The target is a DUF3800 domain-containing protein from Spirochaetae bacterium HGW-Spirochaetae-2, possibly just one domain of it. The site is mostly helical, with some neighbouring loops and a bit of strand, and it mixes greasy side chains with charged ones.

Target sequence: MDLYFDESGTLTQRYCETNPYFIIAMVRPLDKDKLKRAYKRFIQENLDKLKRLDNGENKMFKDGKFVELKGSQFNREMRQEFVKYFARNNYFQLYYILVDNSLIKPHFCDNTARAFNYIIKLSLKFYFNKGLLPDEDYNLQFDERNEKTETKHFLENYLRTEFLLDQTLTHEIHVQYFDSADNMLVQVADVLANILYAHKRTNAYLREINYLYQNGYLKYVFRFPYNGNHGV

The starting binder is a 74-residue minibinder with three helices: SDYEEKKKLFFDNAKRFLENVKEFDDKFINGDDFDDDEFDEIEKMANELHRIADLLGISFLDLVKEFFKYVESQ

A model of the two together, with the target as the first chain:
Amino acid sequence: MDLYFDESGTLTQRYCETNPYFIIAMVRPLDKDKLKRAYKRFIQENLDKLKRLDNGENKMFKDGKFVELKGSQFNREMRQEFVKYFARNNYFQLYYILVDNSLIKPHFCDNTARAFNYIIKLSLKFYFNKGLLPDEDYNLQFDERNEKTETKHFLENYLRTEFLLDQTLTHEIHVQYFDSADNMLVQVADVLANILYAHKRTNAYLREINYLYQNGYLKYVFRFPYNGNHGV
Amino acid sequence: SDYEEKKKLFFDNAKRFLENVKEFDDKFINGDDFDDDEFDEIEKMANELHRIADLLGISFLDLVKEFFKYVESQ
């Protein structure tokens, strides 16, 4: 099974007043080929709007050519159109990790790469233990900004070691890092992470979030810190 | 034999790893101050387990299956 991850916001207690949340989106394709075709059609149909939203900042376009989606460049209307477009043919499932930065202690984030990896491990262990994800082989795909050269294989070894030894998973788990420009579904995760991030800051997307939940796309929101309120 | 000694080393380190992970999770699951030194120890132990499996020429998954048989026999 392939899982695609990206995040929105900043993992920080120190600046939690201006950065209250950090969000990770995990996309589970149910039909990967159809989801990729939907991505390509969405770009084609919205190319002029996306170029205007990029506004010469070279986040989504370079030398006038489309490179990748960036949720941070979206406005409210494009976020609403994205949800409407992708949430209609049951091509994917969506899981969020929602970190409330005001509830973590000041030094939790001293090494943000390790804190990120720990939060990924906690959420996946929860999903496996609750039967939200089946026991099978996994390939986890991340933006390479979440990798340091020294720690390239650390998350994979961390997950494999813990999950196999404690029987959380009886199959293989692999981790891969990509330039997001080369991975359409990491870009889909980026946009979906940004939508919840924008919602938590503005309260403007309740209809879209409820639609995703009620129609079986949004499967779970794992909240960190984990304080016992995450029971089924 | 050297093979059996390395396997026993793996089994002992696997038990210690599980204990340390449990203690770490009991402490930090609620977002308390993350101790980089304790996490470094978890990283070292995970890497050591994979290094021992490589030295034995056995897949990590297969060696973990042997660990479960060892634990059940104790």
């Amino acid at each position: 099974m392939d899982l695609y991850f990206d995040e929105s916001g900043t993992l920080t207690q120190r600046y939690c007043e201006t950065n209250p949340y950090f969000i990770i989106a995990m996309v589970r394709p149910l039909d990967k080929d159809k989801l990729k075709r939907a991505y390509k059609r969405f770009i084609q149909e919205n190319l002029d709007k996306l170029k205007r939203l990029d506004n010469g900042e070279n986040k989504m376009f370079k030398d006038g050519k489309f490179v990748e989606l960036k949720g941070s460049q979206f406005n409210r209307e494009m976020r609403q159109e994205f949800v409407k477009y992708f949430a209609r043919n049951n091509y994917f499932q969506l899981y969020y990790i929602l970190v409330d930065n005001s509830l973590i202690k000041p030094h939790f984030c001293d090494n943000t790469a390790r804190a990120f990896n720990y939060i990924i491990k906690l959420s996946l262990k929860f999903y496996f233990n609750k039967g939200l994800l089946p026991d099978e082989d996994y390939n986890l795909q991340f933006d390479e900004r979440n990798e340091k050269t020294e720690t390239k294989h650390f998350l994979e070894n961390y997950l494999r070691t813990e999950f196999l030894l404690d029987q959380t998973l009886t199959h293989e788990i692999h981790v891969q890092y990509f330039d997001s420009a080369d991975n359409m579904l990491v870009q889909v995760a980026d946009v979906l992470a940004n939508i919840l991030y924008a919602h938590k800051r503005t309260n403007a997307y309740l209809r879209e979030i409820n639609y995703l939940y009620q129609n079986g796309y949004l499967k779970y929101v794992f909240r960190f810190p984990y304080n016992g309120n995450h029971g089924v | 034999s050297d093979y059996e000694e390395k396997k026993k080393l793996f089994f002992d380190n696997a038990k210690r790893f599980l204990e340390n992970v449990k203690e770490f999770d009991d402490k930090f699951i609620n977002g308390d101050d993350f101790d980089d030194d304790e996490f470094d120890e978890i990283e070292k132990m995970a890497n050591e387990l994979h290094r021992i499996a490589d030295l034995l020429g056995i897949s990590f998954l297969d060696l973990v299956k042997e660990f479960f048989k060892y634990v059940e026999s104790q």

Nothing here has been assayed, so every structure and every effect on binding is a model's prediction. Each mutant is built on the best design so far, which I call the baseline. Below, residues numbered above 100 belong to the target and the rest to the binder.

## Mutant 1: F17R/D33E

Predicted affinity for the F17R/D33E variant goes down sharply. F17, in helix 1, lies against target T161, E162 and L165. Arginine gains a salt bridge to E162 but loses T161, and nearby L18 comes off L165. In the loop, E33 loses aspartate's hydrogen bond to the H107 backbone. The new charge pair probably cannot replace the aromatic packing, though either edit could be responsible.

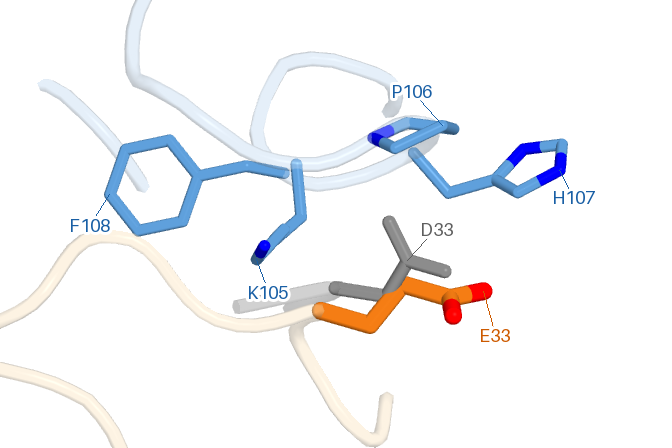
D33E beside target K105, P106, H107 and F108, with the old side chain in gray, the new one in orange and target residues in blue. In every panel, a dashed line is a polar contact in that particular model; the text goes by what most predictions agree on, which may be fewer bonds.

## Mutant 2: I29V/L49F

I29V/L49F is likely neutral for binding, relative to the baseline. At the end of helix 1, valine keeps isoleucine's contacts with target L122 and Y226. In helix 2, F49 reaches T161 and L165, which leucine only grazes. The extra contact brings no net benefit, and the baseline stays.

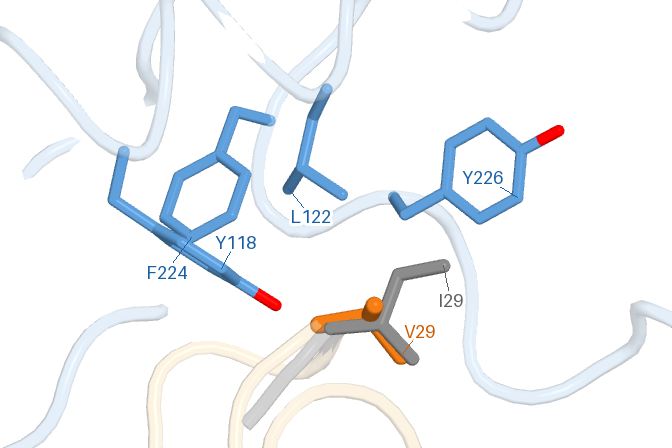
I29V with target Y118, L122, F224 and Y226.

## Mutant 3: A14V/I29Y

The computed verdict on A14V/I29Y is a loss. V14 touches target L165 just as alanine does, but binder F67 loses its contact there, perhaps through crowding. Y29 still meets Y226 but gives up L122 and the backbone hydrogen bond to Y226. The two effects cannot be separated.

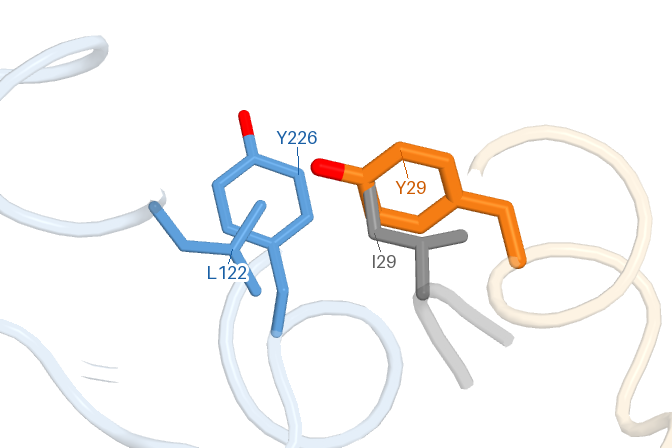
I29Y near target L122 and Y226, with the old binder laid onto the new pose.

## Mutant 4: A14S/D25Y

As for A14S/D25Y, the binder ends up binding much worse in the model. D25, in helix 1, hydrogen-bonds to target Y118 and forms a salt bridge with K121. Tyrosine gives up both for contacts with K125 and N129, and F28 also comes off Y118. S14 hardly reaches L165. I suspect the lost polar anchor, but this pair doesn't isolate it.

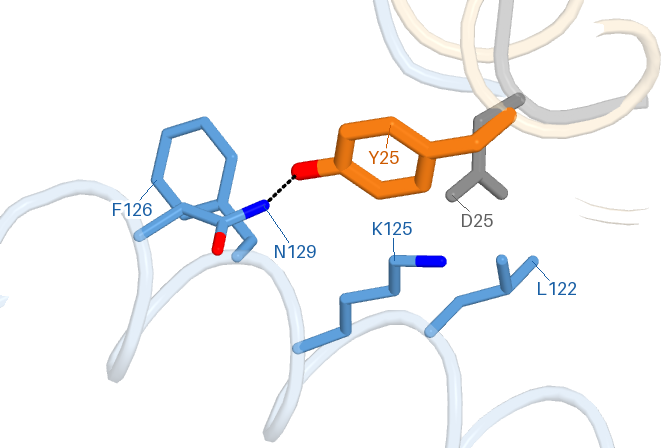
D25Y near target L122, K125, F126 and N129, with the old binder laid onto the new pose.

## Mutant 5: G31S

For the G31S variant, the predicted strength of binding grows. This loop position hydrogen-bonds to target K105 through its backbone both before and after. What changes is its surroundings: F28 picks up F108 and F224, D32 meets K105, and I29 leaves L122 and Y226. Serine is less flexible than glycine and may favor a loop shape that seats F28 better. This becomes the baseline.

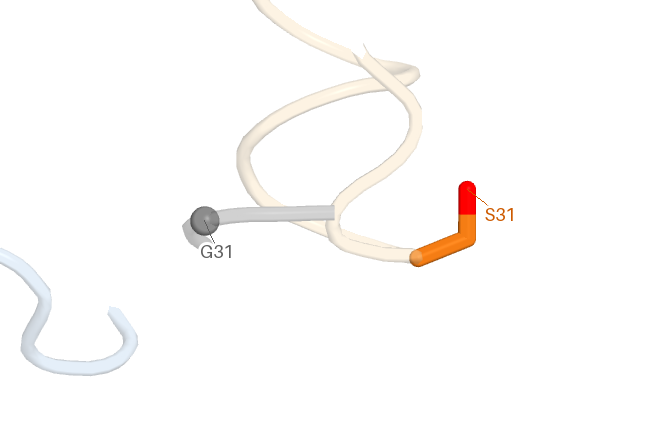
G31S, with the old binder laid onto the new pose and no target residue close enough to draw.

## Mutant 6: V21S/H50Q

Predicted affinity for V21S/H50Q goes up. In helix 1, V21 puts a greasy side chain against the charged target residue E162, whereas serine hydrogen-bonds to it, which seems a better match. In helix 2, Q50 keeps histidine's contact with N157 and hydrogen bond to R160, but drops the bond to T161. Elsewhere, F17 gains Y158 and E43 bonds to N117. The credit is shared, and both edits carry forward.

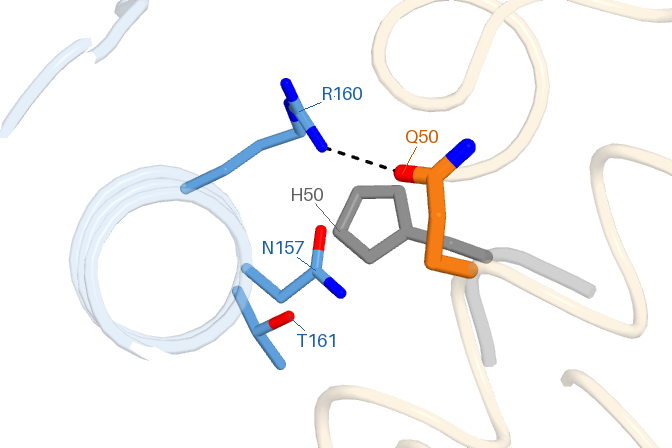
H50Q with target N157, R160 and T161.

## Mutant 7: F17V/L18A

F17V/L18A is likely very detrimental to binding. V17 keeps target T161 and L165 but no longer reaches Y158 or E162, while A18 loses D166 and only skims L165. Further along helix 1, D25 and F28 lose Y118. Shrinking both residues probably leaves this patch underfilled and unsettles the helix.

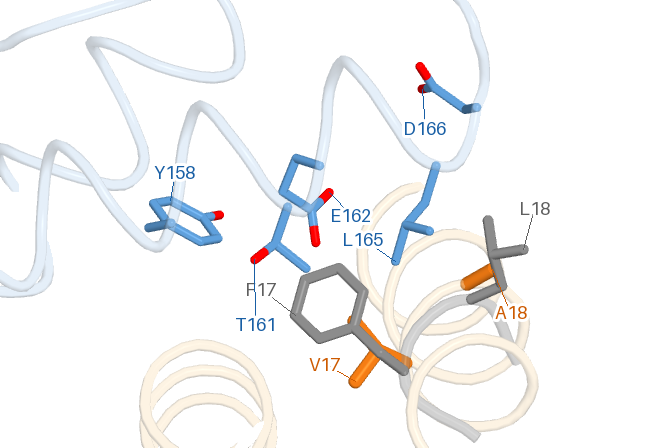
F17V/L18A with target Y158, T161, E162, L165 and D166.

## Mutant 8: F28D

F28D comes out as a large predicted loss. The F28 ring sits among target Y118, L122 and F224, while aspartate makes no lasting contact with the target. Binder D25 and F34 also lose their packing against Y118. This single edit shows that position 28 matters, presumably because a small charged group cannot fill a hydrophobic pocket.

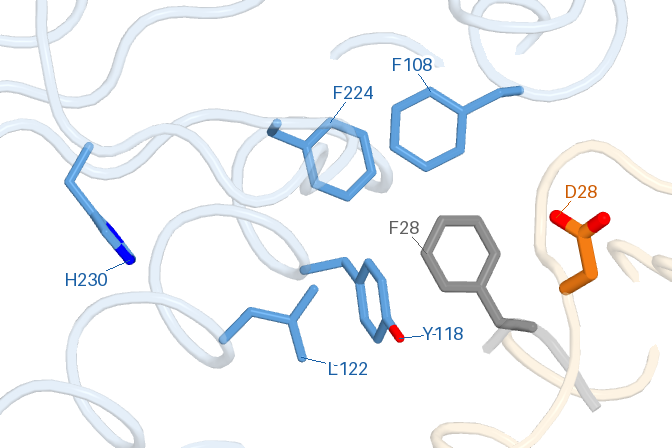
F28D with target F108, Y118, L122, F224 and H230.

## Mutant 9: F39Y/F60L

With F39Y/F60L, the binder is expected to bind worse. In helix 2, Y39 keeps phenylalanine's contacts with target R114, Y118 and Y158. In helix 3, L60 keeps R160 and L164 but loses T161. The F17 contact with Y158 and the E43 bond to N117 also disappear. The added hydroxyl, the smaller residue at 60, or both could be the cause.

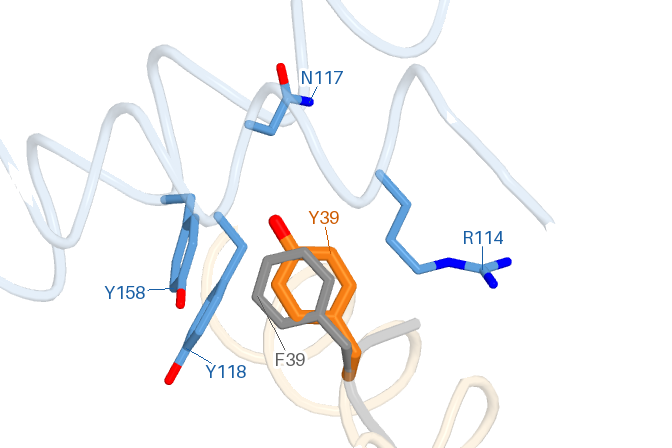
F39Y with target R114, N117, Y118 and Y158.

## Mutant 10: S31G

For S31G, the modelled strength of binding shrinks. S31 has no stable target contact in the current baseline, and glycine actually regains a backbone hydrogen bond to K105. However, D32 comes off K105, F17 off Y158 and D40 off R114. This agrees with mutant 5 and suggests that serine acts through loop shape.

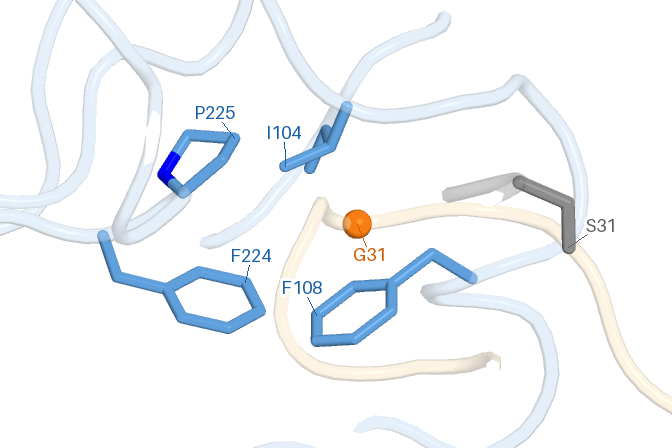
S31G near target I104, F108, F224 and P225, with the old binder laid onto the new pose.

## Mutant 11: F68L

Predicted affinity for F68L stays about the same. F68, in helix 3, touches target L165 and Q167, and leucine keeps only Q167. The ring appears dispensable, perhaps because several other binder residues already cover L165. The baseline keeps F68.

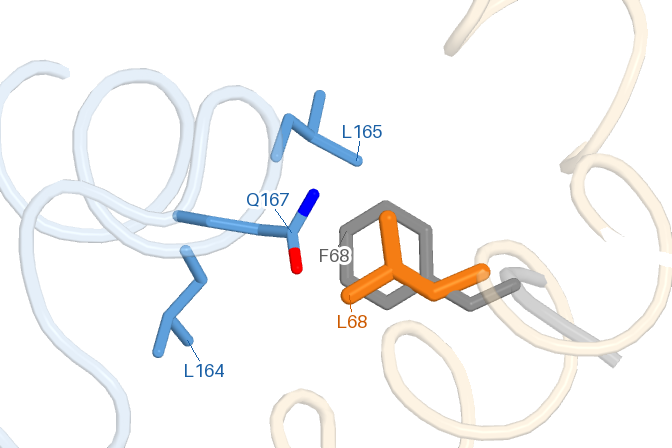
F68L with target L164, L165 and Q167.

## Mutant 12: V64W

Relative to the baseline, V64W is likely to harm binding badly. V64, in helix 3, rests on target L164 and L165. Tryptophan keeps both, reaches Q167 and T170, and hydrogen-bonds to the L164 backbone. Meanwhile F17 loses Y158, E43 loses N117 and A46 loses N157. My reading is that the bulky ring props the other helices away from the target.

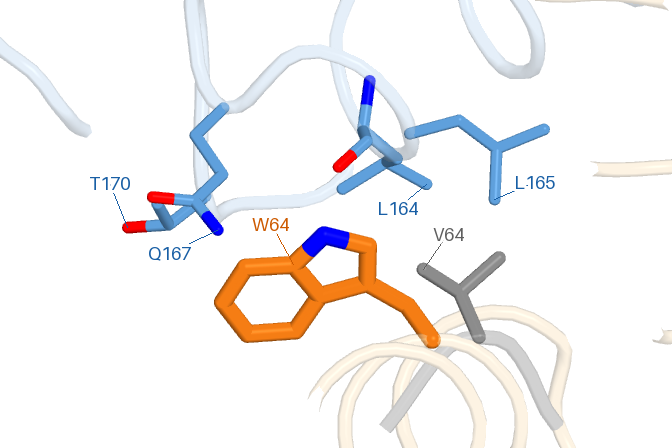
V64W with target L164, L165, Q167 and T170.

## Mutant 13: F28L/D32S

The computed verdict on F28L/D32S is a heavy loss. L28 still touches target Y118 and F224 but misses L122, and S32 stays against K105 without aspartate's complementary charge. Taken with F28D, this hints that position 28 needs a large ring as well as hydrophobicity, although D32S may contribute.

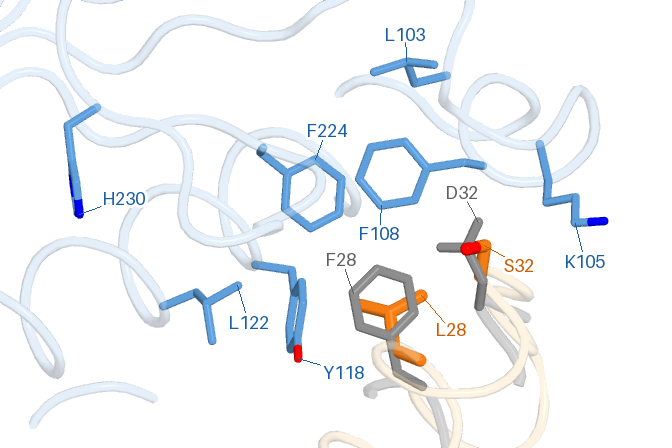
F28L/D32S with target K105, F108, Y118, L122 and F224 among the residues drawn.

## Mutant 14: F60S

As for F60S, the model has the binder binding worse. Phenylalanine spans target R160, T161 and L164, while serine reaches only R160. No other contacts change, so the lost nonpolar packing is the likely cost.

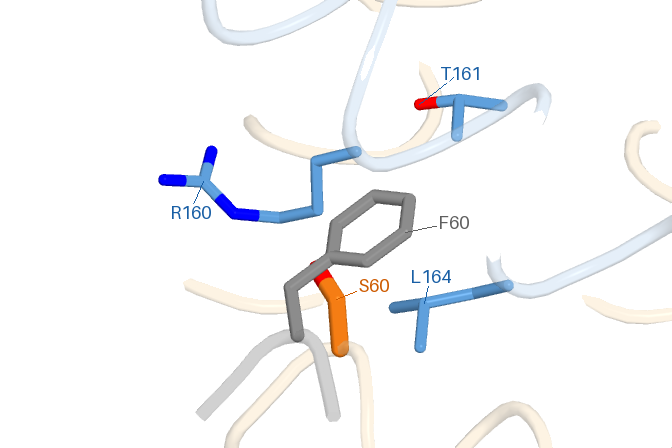
F60S with target R160, T161 and L164.

## Mutant 15: I29F/D36M

For I29F/D36M, the predicted strength of binding grows. I29 has no consistent target contact in this baseline, and phenylalanine reaches L122. At the start of helix 2, M36 gives up aspartate's salt bridge to R114 but lies against both R114 and F108. D40 loses its R114 salt bridge too, while K105 gains one with D32, a hydrogen bond to the F28 backbone and contact with F34. Better packing and a better-held loop plausibly outweigh the lost charge pairs. Both edits join the baseline.

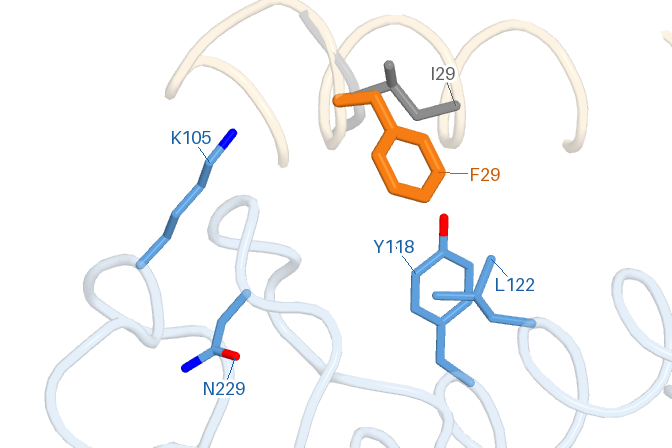
I29F with target K105, Y118, L122 and N229.

## Mutant 16: F60L/L61H

Predicted affinity for F60L/L61H is essentially unchanged. L60 again loses target T161 while keeping R160 and L164. H61 keeps leucine's contact with L164 and adds a hydrogen bond to the T170 backbone. Either leucine is adequate at 60 or the new bond offsets a cost. Neither edit is kept.

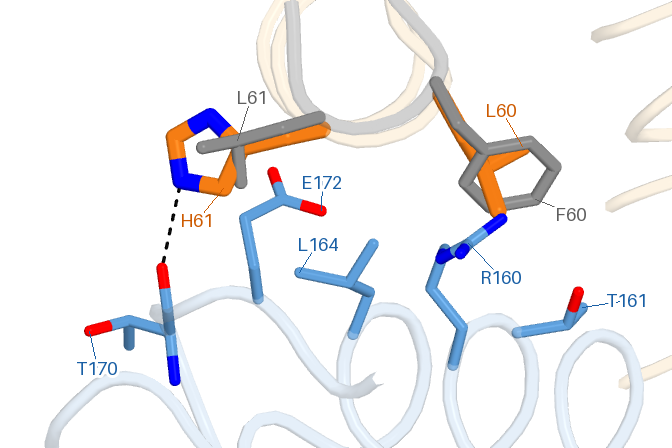
F60L/L61H with target R160, T161, L164, T170 and E172.

## Mutant 17: D32L/I42A

D32L/I42A is likely to weaken binding severely. Leucine cannot form the D32 salt bridge to target K105, and F28 and F34 lose that lysine as well. In helix 2, A42 scarcely reaches Y158, which isoleucine sits against. Both edits remove a well-matched contact, so I can't assign the loss to one.

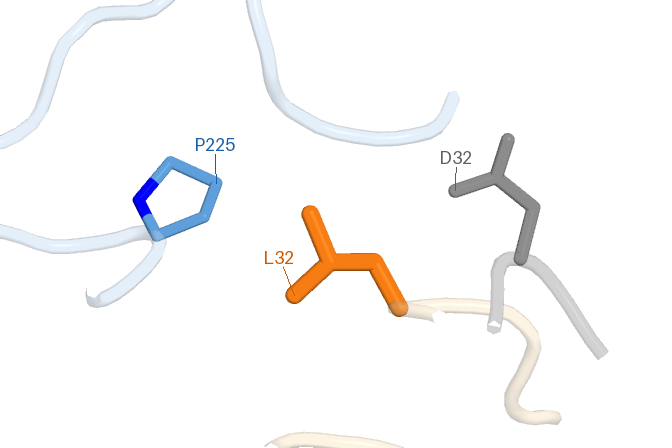
D32L near target P225, with the old binder laid onto the new pose.

## What the target wants

The best design is mutant 15, which carries V21S/I29F/G31S/D36M/H50Q. It is predicted to bind far better than the start, with a confidently modelled interface.

Final sequence: SDYEEKKKLFFDNAKRFLENSKEFDDKFFNSDDFDMDEFDEIEKMANELQRIADLLGISFLDLVKEFFKYVESQ

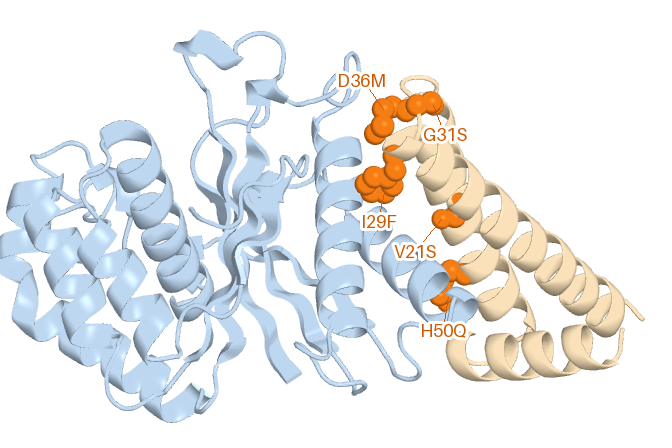
The final complex, with the target in pale blue, the binder in pale orange and the side chains that differ from the start as orange spheres.

The predictions favor hydrophobic cover on two patches. One is target F108, Y118, L122 and F224, served by F28, with F29 and M36 alongside. The other runs from Y158 to L165 and takes F17, L18, I42, a sizeable nonpolar residue at 60 and a compact one at 64. Single edits support the choices at 28, 60 and 64, while the others rest on paired edits.

Around those patches, the favored designs match polar partners: D25 with target Y118 and K121, D32 with K105, S21 with E162, E43 with R114 and N117, and Q50 with R160. They also prefer serine to glycine at loop position 31. Positions 49, 61 and 68 look more tolerant.

The predictions argue against shrinking or charging the rings at 17 and 28, removing the acids at 25 and 32, and putting serine at 60 or tryptophan at 64. An added contact seems to help only when the rest of the interface stays seated.